# Nanobody mutations against a RelE/ParE family toxin

The target is a type II toxin-antitoxin system RelE/ParE family toxin from a Chloroflexia bacterium.

Target sequence: MQSNIRLIITPDAETDIRDILRYTQEQWGRPQRNAYFAVLKQAARRIQSFPEIGRERESGVREYALRHHVVLYRFEGDTVSILRVMHPRRLRD

Starting nanobody, numbered sequentially along the chain: QVQLQESGGGLVQAGGSLRLSCAASGSISDDSIMTWYRQAPGKQREWVATMLSDGRTNYASSVEGRFTLSRDNAKNTVYLQMNSLKPEDTAVYYCNLEDGTDDYWGQGTQVTVSS

Co-folded model of the target and the binder:
Amino acid sequence: MQSNIRLIITPDAETDIRDILRYTQEQWGRPQRNAYFAVLKQAARRIQSFPEIGRERESGVREYALRHHVVLYRFEGDTVSILRVMHPRRLRD
Amino acid sequence: QVQLQESGGGLVQAGGSLRLSCAASGSISDDSIMTWYRQAPGKQREWVATMLSDGRTNYASSVEGRFTLSRDNAKNTVYLQMNSLKPEDTAVYYCNLEDGTDDYWGQGTQVTVSS
Repeated sequence: MQSNIRLIITPDAETDIRDILRYTQEQWGRPQRNAYFAVLKQAARRIQSFPEIGRERESGVREYALRHHVVLYRFEGDTVSILRVMHPRRLRD
Repeated sequence: QVQLQESGGGLVQAGGSLRLSCAASGSISDDSIMTWYRQAPGKQREWVATMLSDGRTNYASSVEGRFTLSRDNAKNTVYLQMNSLKPEDTAVYYCNLEDGTDDYWGQGTQVTVSS
């Protein structure tokens, strides 16, 4: 049995991503929306491959900062759970 | 297309220091993500350190306190200062750049730490 990290996208994170992609398409069109979706997918795969790559924000919650958003996630056991995808200013709260 | 070139590797005694450089042939945005990985013979590639797009850095526990990332945007170069080197740091070190959807890798530089 190979050691594999399971990746879960929570309902909150799915909603965040959907809202981001809708906004992106409205502002810059479908090609930009598709390009940014690829950026978010690549980030999720990078976190899955190296779950400790994000900075620890608080117990168990880590953040992986991208150009326009921060991916909040949890790594516990063999599972990475993407919790939120948020604008950096919202993380100051 | 950006090309990455690592340099600064070599042979050093335990307790010594090396500074690795990762120079880019093209422009690097200051919010790109720069990561160092390493791979010892017969082992899987290991994450070492990342400079995230907000400029903050994060380190693997095995190197924290000993290794430091820095960036010189005028030279399109990222550095990994490696202090208090140990034989277990022996590996080929690879630089990775993520810039938007683009994902670039260097060819690697060998670091060998003798006891």

All structures and binding effects described here are computed, and none has been measured.

1. The first variant combines L52F and R56A in CDR2 with E98D in CDR3. L52 packs against the target's R55 and Y64, and R56 lies against R55 while forming a salt bridge with E63. E98 pairs with the target's R46 and hydrogen-bonds to Y64. Predicted binding is weaker, so the starting design stays. The complex cannot be placed reliably, and the three effects cannot be separated.

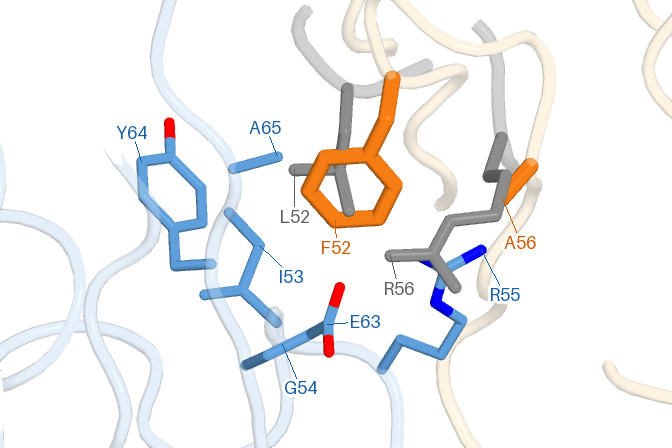
L52F and R56A near the target's R55, E63 and Y64, with old side chains gray, new ones orange and target residues blue. Here and below, any dashes link polar atoms that lie close in one sampled model; the text goes by what most predictions agree on, which may be fewer bonds.

2. E98W replaces the glutamate that links the target's R46 and Y64. It is expected to hurt badly and is dropped. No dependable pose emerges, but tryptophan cannot form the salt bridge and is probably too bulky for this polar site.

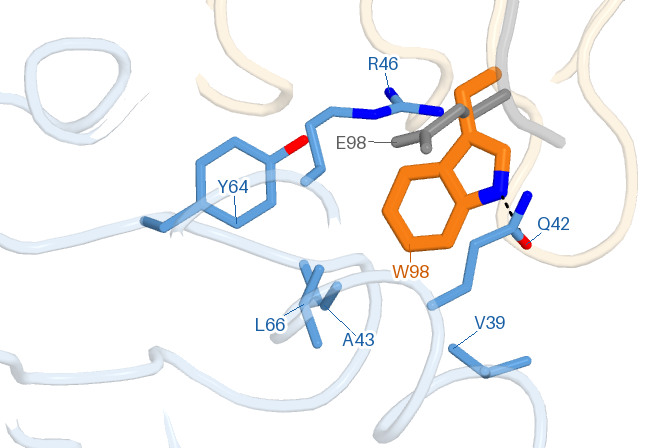
E98W with the target's Q42, R46 and Y64.

3. T35I changes a CDR1 threonine that only grazes the target's I53. The mutation is computed to be strongly unfavorable, leaving the starting design in place. With the binding mode uncertain, one can only infer that there is little room for a larger side chain.

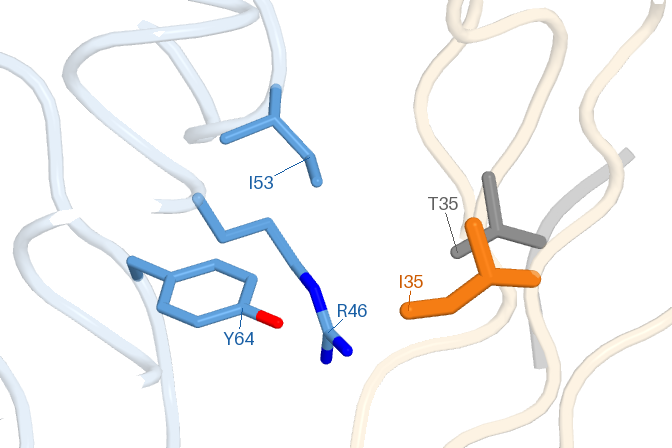
T35I with the target's R46, I53 and Y64.

4. L52F is now made alone, at the leucine resting on the target's R55 and Y64. Predicted binding is stronger, and this becomes the best design so far. Phenylalanine keeps both contacts and adds the target's A65, probably because its flat ring covers more of the strand surface. The loss in variant 1 therefore likely involved R56A, E98D or both.

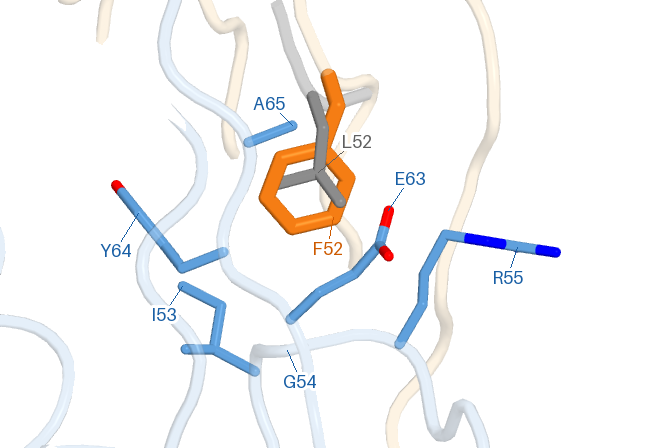
L52F with the target's R55, Y64 and A65.

5. S32A removes a hydroxyl from a CDR1 residue with no consistent target contact. It is expected to help and is carried forward. Alanine makes no steady contact either, but F52 now reaches the target's I53, S53 hydrogen-bonds to the backbone of R67, and R56 pairs with D93. The effect seems indirect, perhaps through how the loops settle.

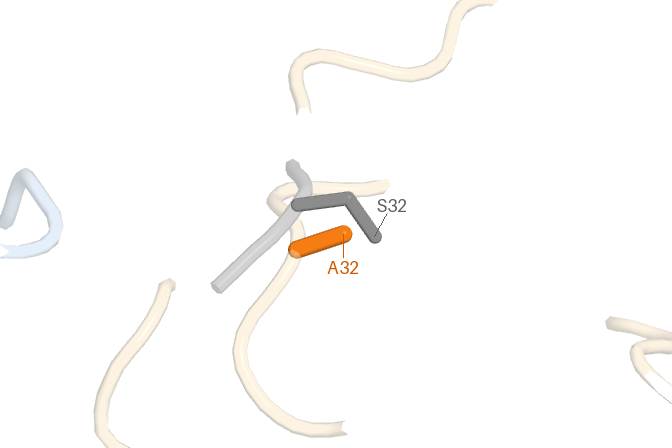
S32A, with no target residue close enough to be drawn.

6. T101L alters the CDR3 residue lying on V39 in a target helix. This is computed to be unfavorable and is not kept. Leucine touches both A38 and V39 of the target, yet the F52 contact with I53 and the S53 bond to R67 disappear. The longer side chain may nudge the nanobody out of its fit elsewhere.

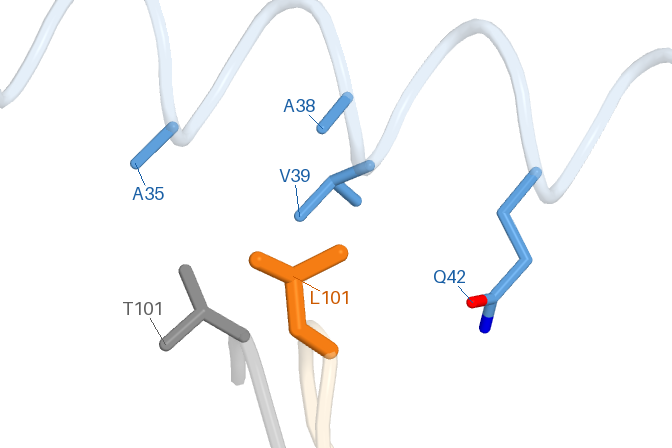
T101L with the target's A38, V39 and Q42.

7. F52L, D54E and R56L come together in CDR2. F52 covers the target's I53, R55, Y64 and A65, D54 sits near the like-charged E63, and R56 lies on R55 while pairing with E63 and D93. Predicted binding is much weaker, and the variant is set aside. It yields no trustworthy pose. Undoing the favorable L52F plausibly contributes, though the other mutations may too.

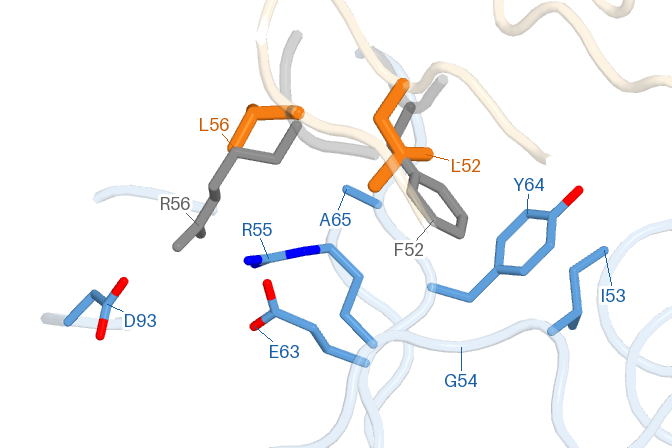
F52L and R56L laid onto the earlier design's pose, near the target's R55, E63, Y64 and D93.

8. I28V and T35G in CDR1 are combined with R56G. Neither I28 nor T35 contacts the target steadily at this stage, while R56 has its two salt bridges but also presses on the target's positively charged R55. The combination is expected to help and becomes the best design so far. V28 and G35 make no steady contacts, and G56 only brushes R55. The binder's D54 now forms a salt bridge with R55, T101 reaches the target's A38, and framework Q44 bonds to the backbone of M1, although the S53 bond to R67 is lost. Removing the arginine may relieve repulsion and free R55 for D54, but no single mutation can be credited.

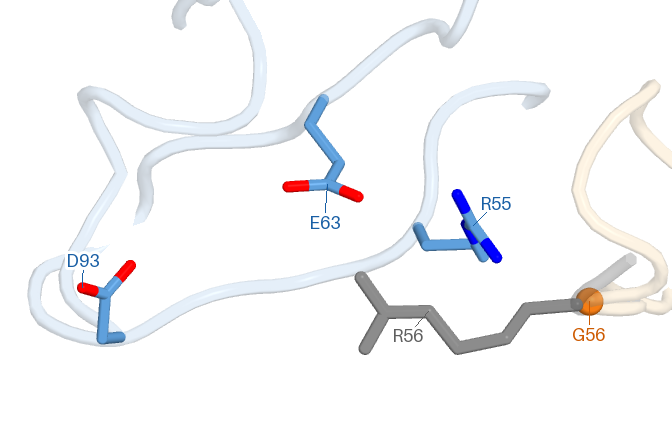
R56G with the target's R55, E63 and D93.

9. N58D changes a CDR2 asparagine that packs on the target's R55 and hydrogen-bonds to the loop backbone at E52, I53 and G54. It is computed to be highly unfavorable and is discarded. No reliable pose is found. Aspartate has nearly the same shape but lacks the amide hydrogen donor, and its charge would probably sit poorly against backbone carbonyls.

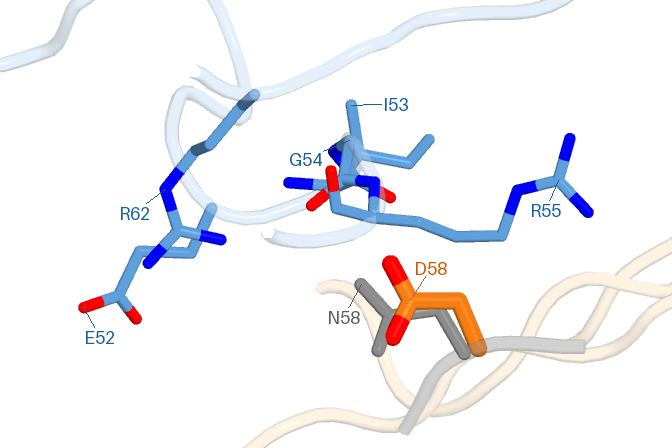
N58D laid onto the earlier design's pose, beside the target's E52, I53, G54 and R55.

10. G56S, T57S and N58V alter consecutive CDR2 residues. G56 and T57 lightly touch the target's R55, and N58 holds the loop just before it. Predicted binding is far weaker, so none is retained. All three new residues lack steady target contacts, and the links from Q44 to the target's M1 and from F52 to A65 vanish. Losing the asparagine's hydrogen bonds is a likely contributor.

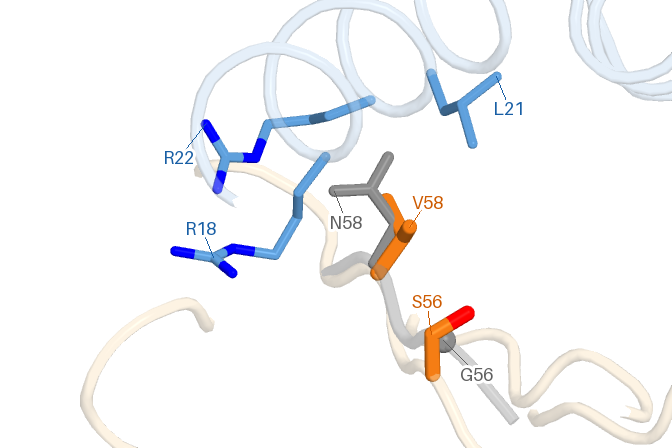
N58V and G56S, with the old binder laid onto the new pose near the target's R18, L21 and R22.

11. F52Y, D54S and G56S surround the target's R55. F52 packs on it and on Y64 and A65, D54 pairs with its charge, and G56 skims it. The set is expected to hurt and is not adopted. Tyrosine adds a bond to the target's I53 backbone but gives up A65, S54 loses the salt bridge, and S56 still only skims R55. The I33 contact with the target's Y64 and the Q44 bond to M1 also go. One new hydrogen bond apparently cannot repay these losses.

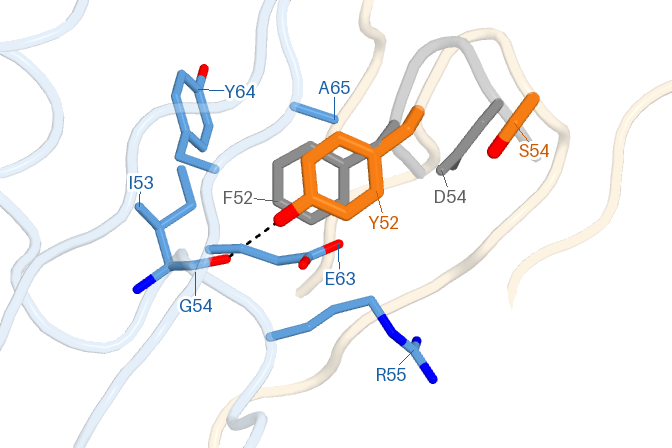
F52Y and D54S with the target's I53, R55, Y64 and A65.

12. N58V by itself replaces the amide bonded to the backbone of the target's E52, I53 and G54. Predicted binding is again much weaker, and the best design so far stands. Valine packs on the target's G54 and R55 but cannot make those bonds, and Q44 lets go of M1. Packing seems a poor substitute here, and this mutation could account for much of the loss in variant 10.

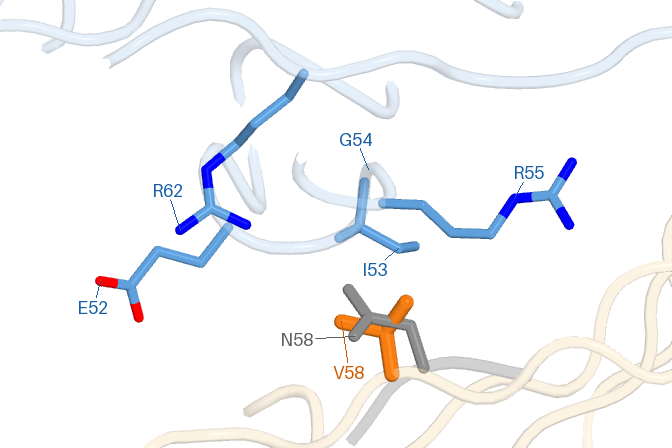
N58V with the target's E52, I53, G54 and R55.

13. I33N, D54S and D103T span all three CDRs. I33 packs on the target's Y64, while D54 and D103 form salt bridges with R55 and R46, respectively. Together they are computed to be very unfavorable and are dropped. N33 bonds to the target's A65 backbone, T103 bonds to Q42, and D99 gains a salt bridge with R67. However, both original salt bridges go, as do the bonds from N96 to the target's R46 and from E98 to Q42. Weakening the hold on R46 and R55 at once is probably costly.

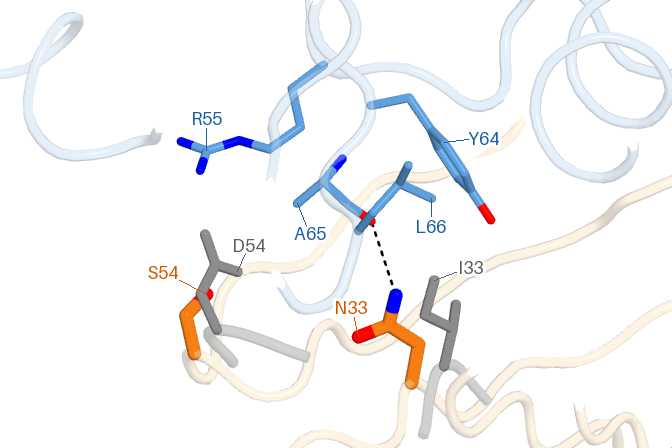
I33N and D54S with the target's R55, Y64 and A65.

14. N58Y puts an aromatic ring where asparagine bonds to the target's E52–G54 backbone. This is expected to hurt severely and is not kept. The pose is too uncertain to read, but tyrosine is likely too large and cannot reproduce the amide's bonding geometry.

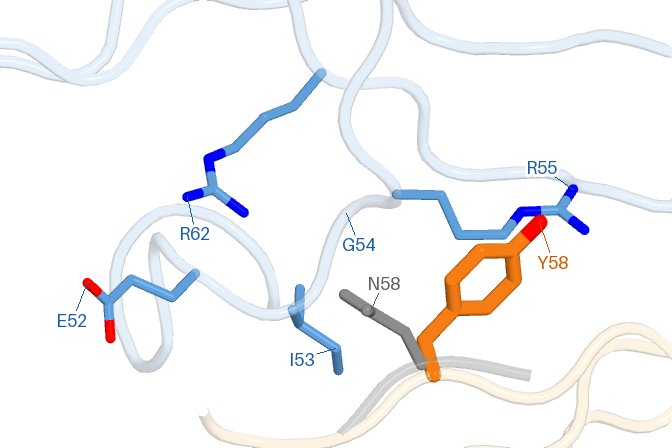
N58Y laid onto the earlier design's pose, beside the target's E52, I53, G54 and R55.

15. I33T, S53I and N96H change one residue in each CDR. I33 rests on the target's Y64, S53 lightly touches L66 and R67, and N96 hydrogen-bonds to R46. Predicted binding is weaker, so the variant is passed over. The new isoleucine packs on the target's R67, but T33 loses Y64, H96 only grazes R46, and framework Y37 loses its own bond to R46. The extra packing probably cannot offset those losses.

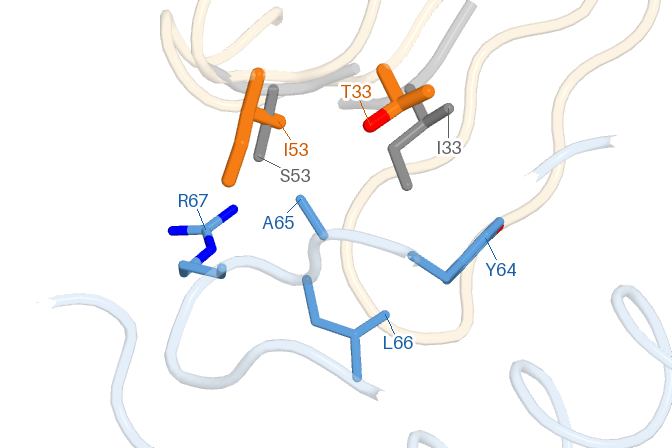
S53I and I33T with the target's Y64, L66 and R67.

16. S53T, N58T and N96G are made together. S53 brushes the target's L66 and R67, N58 grips the E52–G54 backbone, and N96 bonds to R46. The result is computed to be strongly unfavorable and is not carried forward. T53 stays peripheral, T58 keeps a backbone bond only to the target's I53, and G96 makes no steady contact. D103 gains a bond to the target's Q42 as E98 loses one, while F52 leaves R55 and Q44 leaves M1. Threonine appears to replace asparagine only partly, though N96G may share the blame.

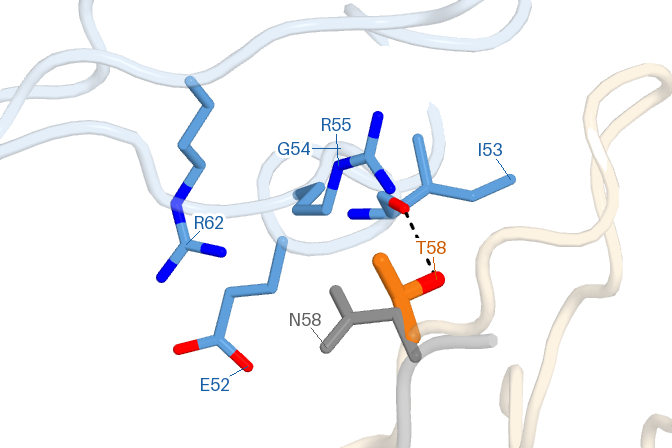
N58T with the target's E52, I53, G54 and R55.

17. D31N, G56S and D103N neutralize two acids and add a side chain beside the target's R55. D31 in CDR1 forms a salt bridge with the target's R67, D103 forms one with R46, and G56 just touches R55. These mutations are expected to hurt and are left out. N31 still packs on R67, N103 hydrogen-bonds to R46, and S56 remains marginal, but both salt bridges are gone. I33 also loses the target's Y64 and Q44 loses M1. The charges likely matter, although G56S is not separated from them.

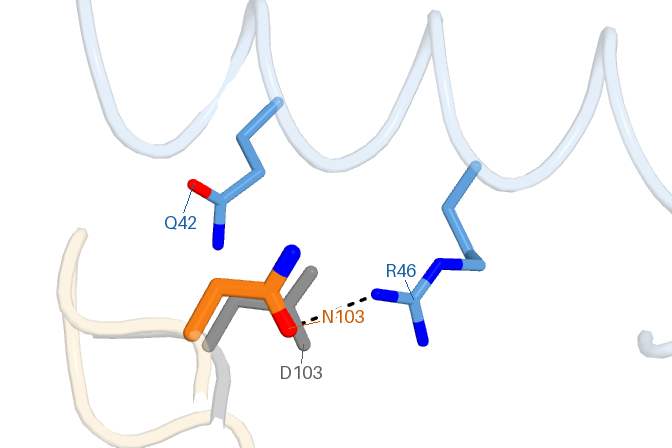
D103N with the target's Q42 and R46.

The best design overall is variant 8, which carries I28V, S32A, T35G, L52F and R56G. Its predicted binding is much stronger than that of the starting design, and its interface is modelled with confidence.

Final sequence: QVQLQESGGGLVQAGGSLRLSCAASGSVSDDAIMGWYRQAPGKQREWVATMFSDGGTNYASSVEGRFTLSRDNAKNTVYLQMNSLKPEDTAVYYCNLEDGTDDYWGQGTQVTVSS

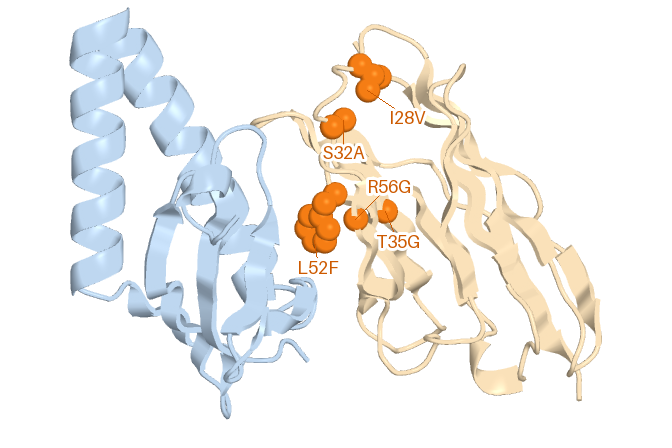
The final complex, with the target pale blue, the binder pale orange and side chains that differ from the start as orange spheres.

The predictions favor a binder that meets this target's arginines with acids: D31 for R67, D54 for R55, and E98 and D103 for R46. The binder's Y37 and N96 add hydrogen bonds to R46, and E98 also bonds to the target's Q42 and Y64. Asparagine is strongly preferred at binder position 58, where it holds the target's E52–G54 backbone. Aspartate, valine and tyrosine each fare far worse there, as does a combination containing threonine.

The favored packing comes from phenylalanine at binder position 52, against the target's R55, Y64 and A65, with I33 also on Y64. Framework Y37 and W47 cover the target loop around F50, and T101 lies on the helix at A38 and V39. Small residues suit binder positions 32, 35 and 56, although the two glycines were introduced only as part of one combination. The predictions argue against added bulk at 35, 98 or 101, and against giving up salt bridges or the bonds of N58 for an extra contact elsewhere.